# Reshaping a minibinder against a tRNA methyltransferase

The binder covers a largely helical surface of tRNA (guanine(46)-N(7))-methyltransferase from the PACMAD clade, where exposed hydrophobic side chains lie among arginines and glutamates. It is a 76-residue minibinder that meets this surface mainly through its third helix, the following loop and the start of its fourth helix.

Target sequence: MFYQSHPSSIMQRGQHLRIRQHVNPLSSSFSEPTEPPEWKEVFEDPMLPLMVDIGCGSGRFLIWHAKNSGERRNYLGLEIRQKLVDRTQFWVNELGLRNVYFMFANATVSFERIVSTYPGPLSLVSILCPDPHFKKRHHKRRVLQPSLADSIIKNLSLGGQVLIQSDVLEVAADMRERFDACSDVLEHIDCVDKDLQCDKEGWLLDNPMEIRTEREIHAELEGAIIYRRMYQKTRDVYY

Starting binder: MKTEKELIEILLEELSEYIKKFKKKKKSSKFTVKDIFNEDDSLKDAITDFSTFAMIFYGIDLDPNKILKALEEEIK

The predicted pose of the binder on its target:
Amino acid sequence: MFYQSHPSSIMQRGQHLRIRQHVNPLSSSFSEPTEPPEWKEVFEDPMLPLMVDIGCGSGRFLIWHAKNSGERRNYLGLEIRQKLVDRTQFWVNELGLRNVYFMFANATVSFERIVSTYPGPLSLVSILCPDPHFKKRHHKRRVLQPSLADSIIKNLSLGGQVLIQSDVLEVAADMRERFDACSDVLEHIDCVDKDLQCDKEGWLLDNPMEIRTEREIHAELEGAIIYRRMYQKTRDVYY
Amino acid sequence: MKTEKELIEILLEELSEYIKKFKKKKKSSKFTVKDIFNEDDSLKDAITDFSTFAMIFYGIDLDPNKILKALEEEIK
């Protein structure tokens, strides 16, 4: 269906849904965690390993994997901008995909409540190019707070992985600092998988996920560097 | 069925009026695509939106470097 549509029709279909919504993640509308879905209603097989993309944006990253990955996996996108979620879930429905789902949620508040009810293993969590909130007084608006990092590590299955990424070094370094501090349970991926090589500063040389996010497209057009770091949970918290 | 080259050509057609407006605003013969990107996110956003739609509907992840090269030729 969509592959046969006239290109201008496709662009027109998406234009009125252009999403430049600014959201305050500390607003009172996010004071309560978002309730998890009925997993058997959103996924064809809710027992499959789950990947969660925090701040999934347009969802192009997860939709591509849902369509093209050789792995049997479910994909969950968490996005704080309702209009992005609405458009992306419309695309999922149009494509007939039963292994990817997008939720309107503030991950800092809602990740634990949502993920702890998932019946399969949590195998991968990604945080890709989150809003930088450069001013120190705005740092508490950043998505990766200590509570979220702790929840990710707690819920991640043994052998599960975390991927962080940003084209803004300060943001990438902030996220890296939080996960590097968890060396009792997380190992840097180049200690586990020799095919995933890092530069001398410890940033991944290549994109381990094959597909670009929208923010990556922006960064490549500008000639900016993308900083990536990946971890594997090799020890349980209580072992 | 579309190829990456055909999709980039369609993108440049969609952007033609935007590029004309930007050239007019600058009037400098020395400006580059990088200068445009540094001053205004609108062109990058349009490229990104089109790239996302191309991936979702045609299954093609357009190479930003090929887009950049084509834009540089268009502005020449």
């Amino acid at each position: 269906m969509f592959y046969q549509s006239h290109p201008s029709s496709i662009m027109q279909r998406g234009q009125h849904l252009r999403i430049r919504q600014h959201v305050n993640p500390l607003s009172s509308s996010f004071s309560e965690p978002t309730e998890p879905p009925e997993w058997k209603e959103v996924f064809e097989d809710p027992m499959l390993p789950l990947m969660v993309d925090i701040g999934c944006g347009s969802g192009r990253f997860l939709i591509w994997h849902a369509k093209n990955s050789g792995e049997r996996r479910n994909y969950l996108g968490l996005e704080i901008r309702q209009k992005l979620v609405d458009r992306t879930q419309f695309w999922v429905n149009e494509l007939g995909l039963r292994n990817v789902y997008f939720m309107f949620a503030n991950a800092t508040v809602s990740f634990e409540r949502i993920v702890s009810t998932y019946p399969g293993p949590l195998s991968l969590v990604s945080i890709l190019c989150p809003d930088p909130h450069f001013k120190k007084r705005h740092h508490k608006r950043r998505v990766l707070q200590p509570s979220l990092a702790d929840s990710i590590i707690k819920n991640l299955s043994l052998g599960g992985q975390v991927l962080i990424q940003s084209d803004v070094l300060e943001v990438a370094a902030d996220m890296r600092e939080r996960f590097d501090a968890c060396s009792d349970v997380l190992e840097h991926i180049d200690c586990v998988d020799k095919d995933l090589q890092c530069d001398k500063e410890g940033w991944l040389l290549d994109n381990p996920m094959e597909i670009r996010t929208e923010r990556e497209i922006h960064a490549e057009l500008e000639g900016a560097i993308i900083y990536r770091r990946m971890y594997q949970k090799t020890r349980d918290v209580y072992y | 069925m579309k190829t990456e080259k055909e999709l980039i050509e369609i993108l440049l057609e969609e952007l033609s009026e935007y590029i004309k407006k930007f050239k007019k605003k600058k009037k400098s013969s020395k400006f580059t695509v990088k200068d445009i990107f540094n001053e205004d996110d609108s062109l990058k956003d349009a490229i990104t939106d089109f790239s996302t739609f191309a991936m979702i509907f045609y299954g093609i992840d357009l190479d930003p470097n090929k887009i950049l090269k084509a834009l540089e030729e268009e502005i020449k």

All structures and outcomes here are computed rather than measured, and real binding may differ. Each variant is built on and compared with the working design, the best one up to that point.

## 1. F57K

For the binder carrying F57K, association with the target is predicted to be favored over the starting design. Phe57, in helix 3, rests against the target's Ile10, whereas lysine finds no lasting partner. The binder shifts: its Phe50 and Phe53 leave target Met11 and Ile10, and its Asp45 gains a backbone hydrogen bond with target Arg18. The benefit may come from this repositioning. F57K enters the working design.

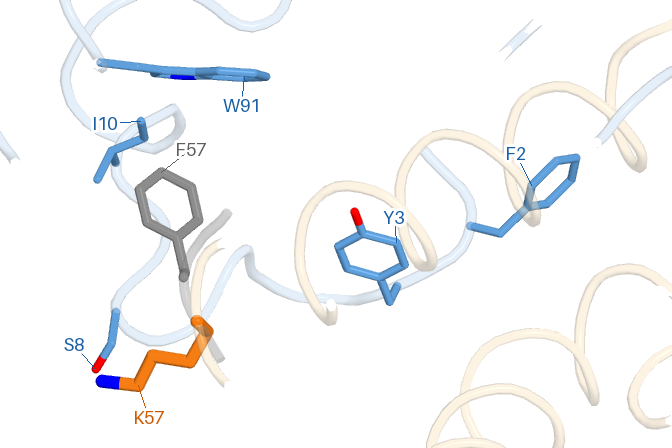
The F57K swap, with the old side chain in gray, the new one in orange and target residues, including Ile10 and Trp91, in blue. Here and below, any dashes link polar atoms that lie close in one sampled model; some don't hold up in repeat predictions, and the text doesn't count them.

## 2. T48V/G59N

With T48V/G59N, predicted binding gets better. In helix 3, valine keeps threonine's packing against target Glu214, Ile217 and His218, but gives up a hydrogen bond to the histidine. In the loop, Gly59 only grazes target Trp64, while Asn59 hydrogen-bonds to target Asn68.

A methyl in place of a hydroxyl may suit the neighborhood of Ile217, and asparagine adds a polar link, but their contributions cannot be separated. Both swaps are carried forward.

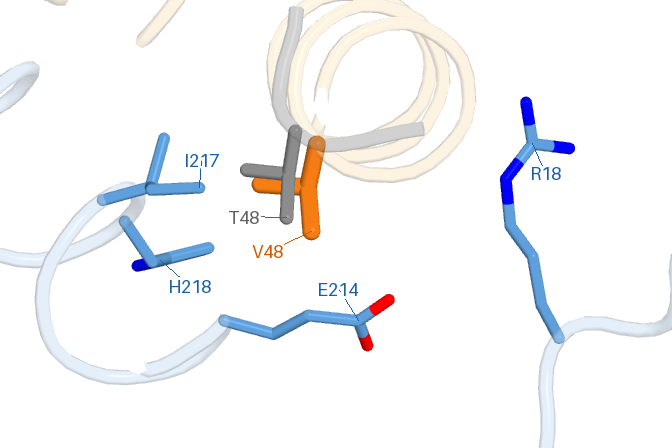
T48V beside target Arg18, Glu214, Ile217 and His218.

## 3. F37H/P64Y

Compared with the working design, F37H/P64Y produces far looser modelled binding. Phe37 in helix 2 lies against target Leu221, whereas histidine touches target Glu222 and hydrogen-bonds to its backbone. Pro64, at the start of helix 4, nestles among target Arg212, Ile217, Glu220 and Leu221, and tyrosine keeps only Arg212 and Ile217.

The binder moves, and its Asp63 loses a salt bridge to Arg212. Poorer packing around Leu221 and the broken bridge are plausible causes, though neither swap can be singled out. Both are dropped.

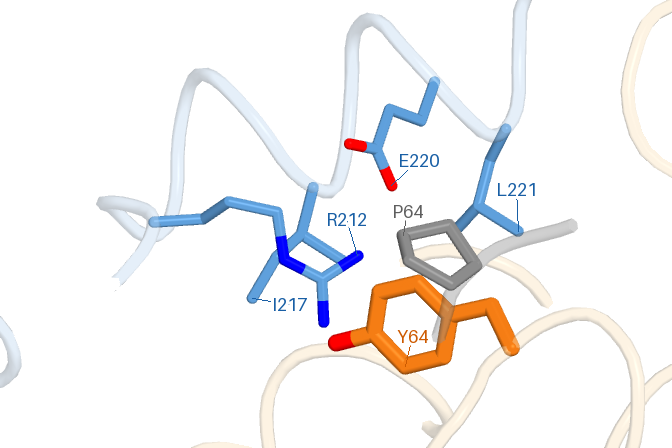
P64Y among target Arg212, Ile217, Glu220 and Leu221.

## 4. F53W

Carrying F53W, the modelled complex appears about as stable as the working design. Phe53, in helix 3, has no consistent target contact at this stage. The larger tryptophan reaches target Ser5, but a small polar residue probably offers its ring little surface to bury. Phenylalanine stays.

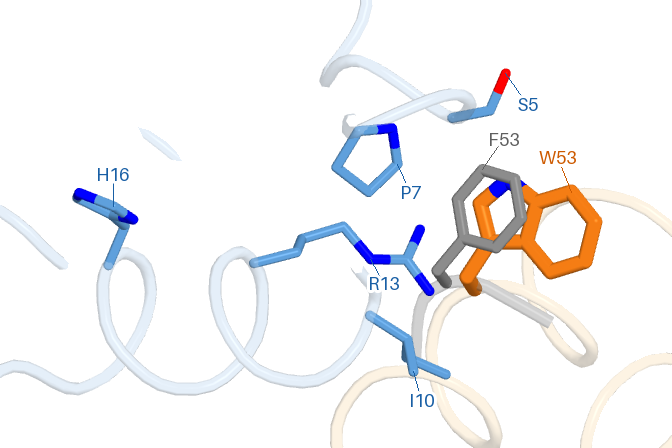
F53W with target Ser5, Pro7, Ile10, Arg13 and His16.

## 5. P64W

The predicted outcome of P64W is a large loss of binding. Tryptophan retains proline's contact with target Leu221 but loses Arg212, Ile217 and Glu220. Binder Ile47 also parts from Leu221, and binder Asp63 again loses its bridge to Arg212.

Together with the tyrosine variant, this suggests that the site suits a compact residue. Proline's rigid backbone may also help to position Asp63 next door. Pro64 is kept.

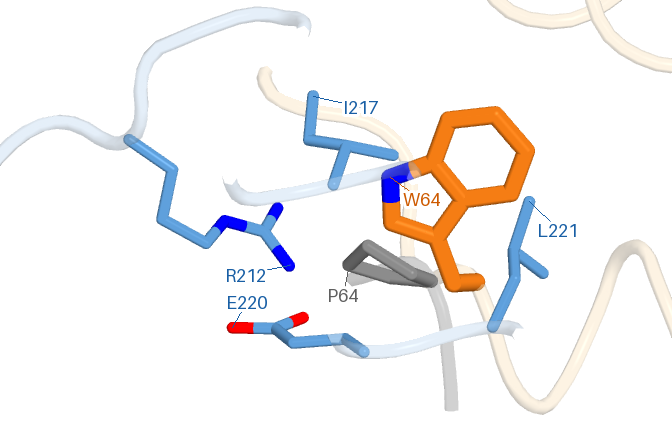
P64W among target Arg212, Ile217, Glu220 and Leu221.

## 6. I75L

Were the binder to take on I75L, the expected result would be no real change in binding. Neither isoleucine nor leucine engages the target from this position near the end of helix 4, which fits the neutral result. The swap is not adopted.

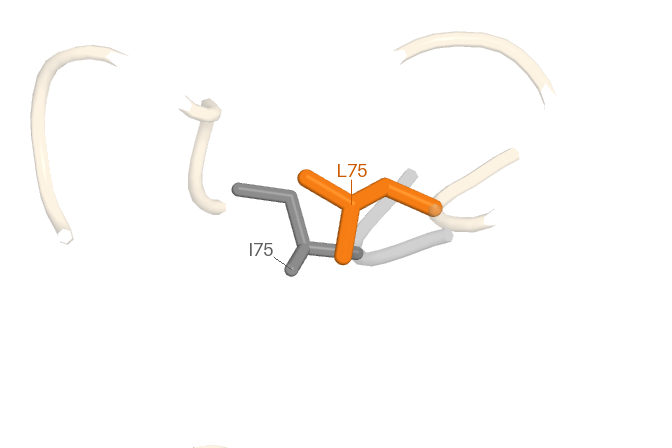
I75L, with no target residue near enough to be drawn.

## 7. N38K

With N38K, predicted association is on par with the working design. The swap adds a positive charge to helix 2, but lysine, like asparagine, has no regular partner on the target, even though neighboring Phe37 belongs to the interface. Asn38 remains.

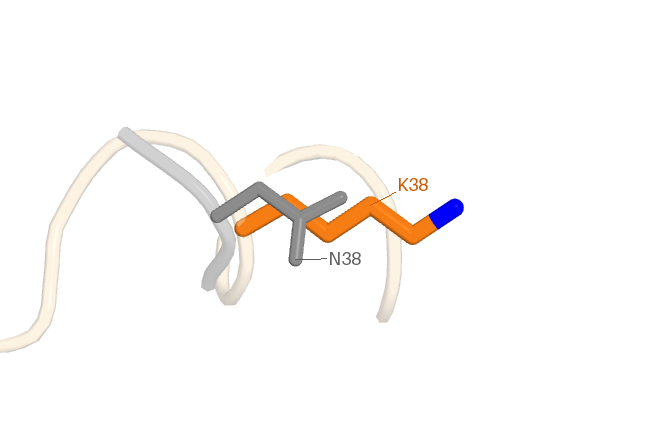
N38K, with no target residue within drawing distance.

## 8. D41E

When it comes to D41E, computed binding stays about where it was. Asp41 in helix 3 stands clear of the target, while the longer glutamate brings its negative charge near target Glu222. Elsewhere, binder Glu14 gains contact with target Pro7, and binder Leu15 and Ala46 with target Met11. Repulsion and packing may cancel, or both may be minor. The swap is set aside.

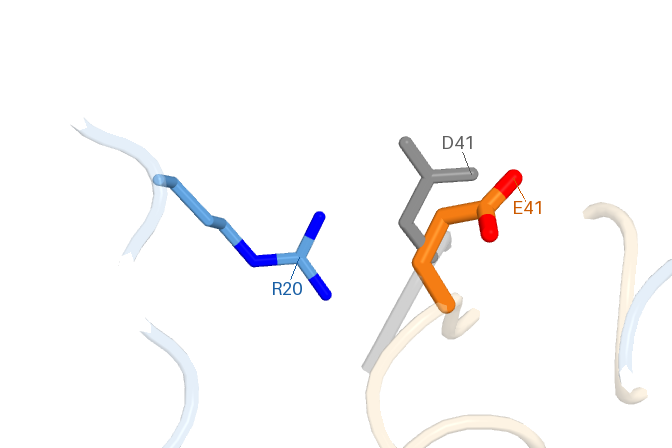
D41E near target Arg20.

## 9. D45E

D45E produces predicted binding roughly equivalent to that of the working design. From helix 3, either acid lies against target Arg18 and forms a salt bridge with target Arg20. The flexible arginines probably accommodate the extra length. Binder Leu15 and Ala46 again meet target Met11 without evident benefit, and Asp45 is retained.

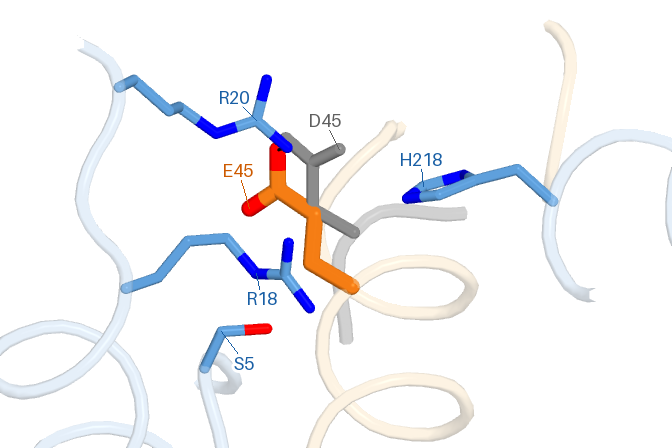
D45E with target Ser5, Arg18, Arg20 and His218.

## 10. D61W

Carrying D61W, the complex is predicted to be far less stable than the working design. From the binder's loop, Asp61 forms salt bridges with target Arg60 and Arg212 and touches target Ile211. The tryptophan variant cannot be placed reliably, so its contacts are unknown. Putting a bulky neutral ring where an acid pairs with arginines probably removes an electrostatic anchor. Asp61 stays.

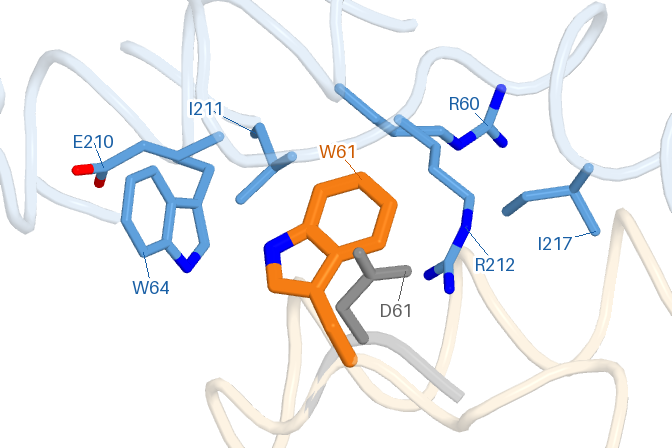
D61W with target residues including Arg60, Ile211 and Arg212.

## 11. F53L

The computed outcome of F53L is no real change in binding. Unlike phenylalanine in the working design, leucine settles against target Phe2 and Trp91. These hydrophobic partners suit it chemically, and the contacts do not explain why no gain follows. The working design is unchanged.

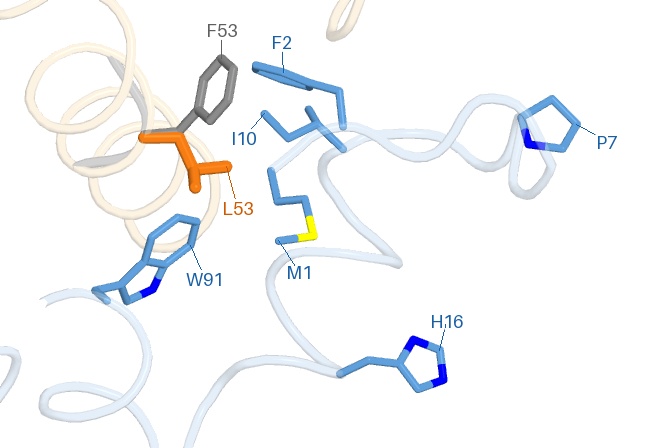
F53L with target residues including Phe2, Ile10 and Trp91.

## 12. S42A/F53I

Were the binder to take on S42A/F53I, binding would be expected to stay much the same. Both positions lie in helix 3. Alanine gives up serine's faint contact with target Arg18, and Ile53 only brushes target Arg13. Little seems to be lost or gained at either site, and neither swap is kept.

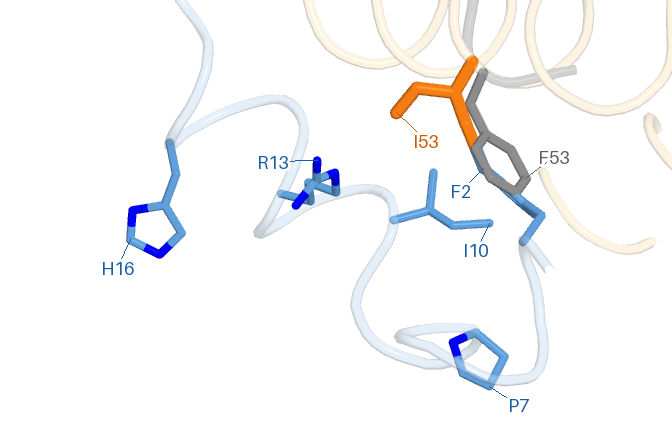
F53I with target Phe2, Pro7, Ile10, Arg13 and His16.

## 13. K44Y/L68I

For the binder carrying K44Y/L68I, predicted association is strongly disfavored relative to the working design. Lys44 in helix 3 lies along target His218 and Glu222, forming a salt bridge with the latter. Tyrosine keeps these neighbors and adds target Leu221, but offers only a hydrogen bond in place of the bridge. In helix 4, binder residue 68 touches Leu221 as either leucine or isoleucine.

The binder also shifts, separating its Asp63 from target Arg212. Lost charge pairing is a plausible cause, although the change of shape at position 68 could contribute. Both swaps are discarded.

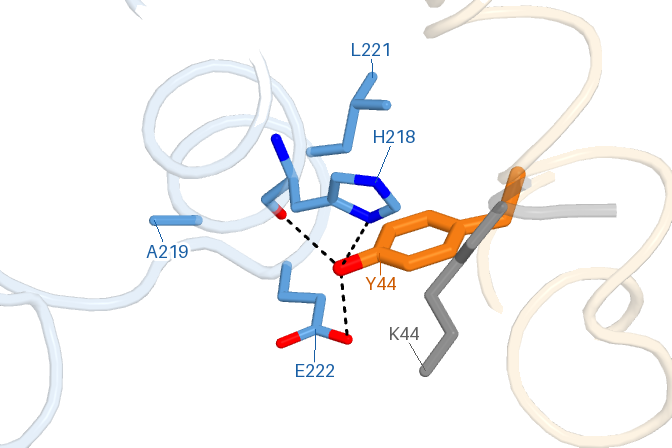
K44Y beside target His218, Ala219, Leu221 and Glu222.

## 14. E14N

With E14N, modelled binding holds about level. Glu14 in helix 1 touches and hydrogen-bonds to target Ser8, while the shorter asparagine leans on target Pro7 instead. The hydrogen bond seems dispensable, perhaps because water can replace it. Glu14 remains.

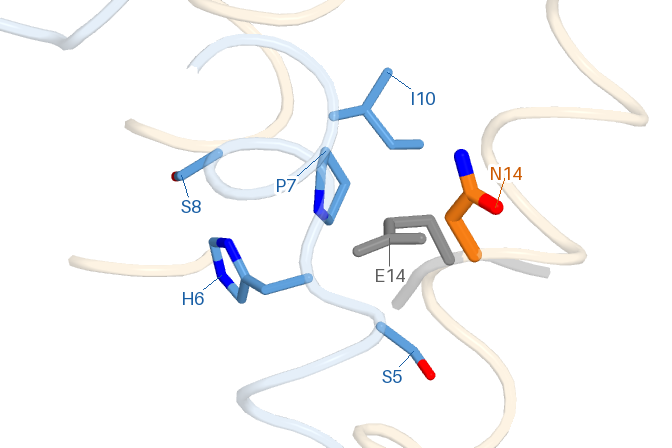
E14N with target residues including Pro7 and Ser8.

## 15. F53Y

F53Y yields predicted binding comparable to that of the working design. Tyrosine adds a hydroxyl to the unengaged ring and only skims target Ser5 and Pro7. Since tryptophan, leucine and isoleucine also make little difference, position 53 appears tolerant of large hydrophobic and aromatic residues. Phe53 is kept.

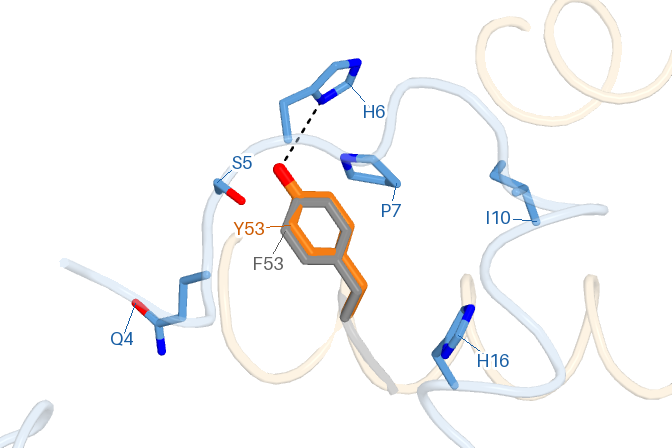
F53Y with target residues including Ser5, Pro7 and Ile10.

## The resulting design

The best design overall is variant 2, which carries T48V/F57K/G59N. It is predicted to bind far better than the starting binder, and its interface is modelled with confidence.

Final binder: MKTEKELIEILLEELSEYIKKFKKKKKSSKFTVKDIFNEDDSLKDAIVDFSTFAMIKYNIDLDPNKILKALEEEIK

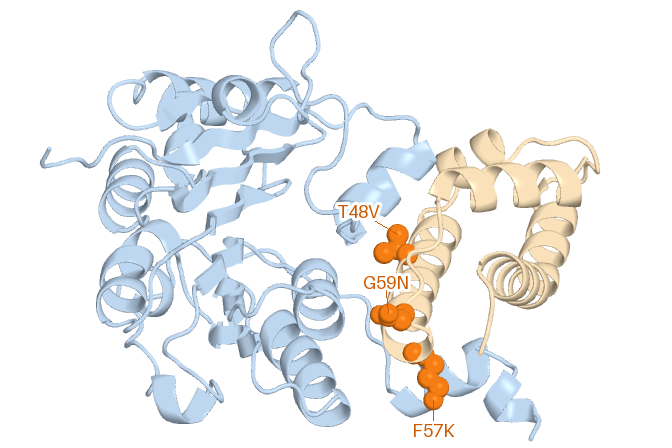
The whole final complex, with the target in pale blue, the binder in pale orange and the side chains that differ from the start as orange spheres.

## What this target wants from a binder

The predictions favor matched charges around compact hydrophobic packing. The binder's loop is best served by acids, with Asp61 pairing with target Arg60 and Arg212, and Asp63 with Arg212. Asp63 is never swapped, but its bridge is missing from every much poorer variant that can be placed reliably. In helix 3, the favored arrangement has Lys44 opposite target Glu222, either acid at position 45 opposite target Arg20, and Thr52 hydrogen-bonding to target Arg60 and Glu214.

For packing, the predictions favor compact Val48 and Pro64 against target Ile217, with binder Phe37, Ile47 and Leu68 joining Pro64 around target Leu221. Binder Met55 and Ile56 cover the target's Trp64 and Trp91 patch. Lysine is preferred to phenylalanine at binder position 57, and polar Asn59 is supported in combination with Val48.

The changes to avoid are bulky aromatics at binder positions 61 and 64, and the K44Y/L68I pair. The swaps tried at positions 14, 38, 41, 42, 53 and 75 bring little predicted change, even when they add contacts with the target's N-terminal segment.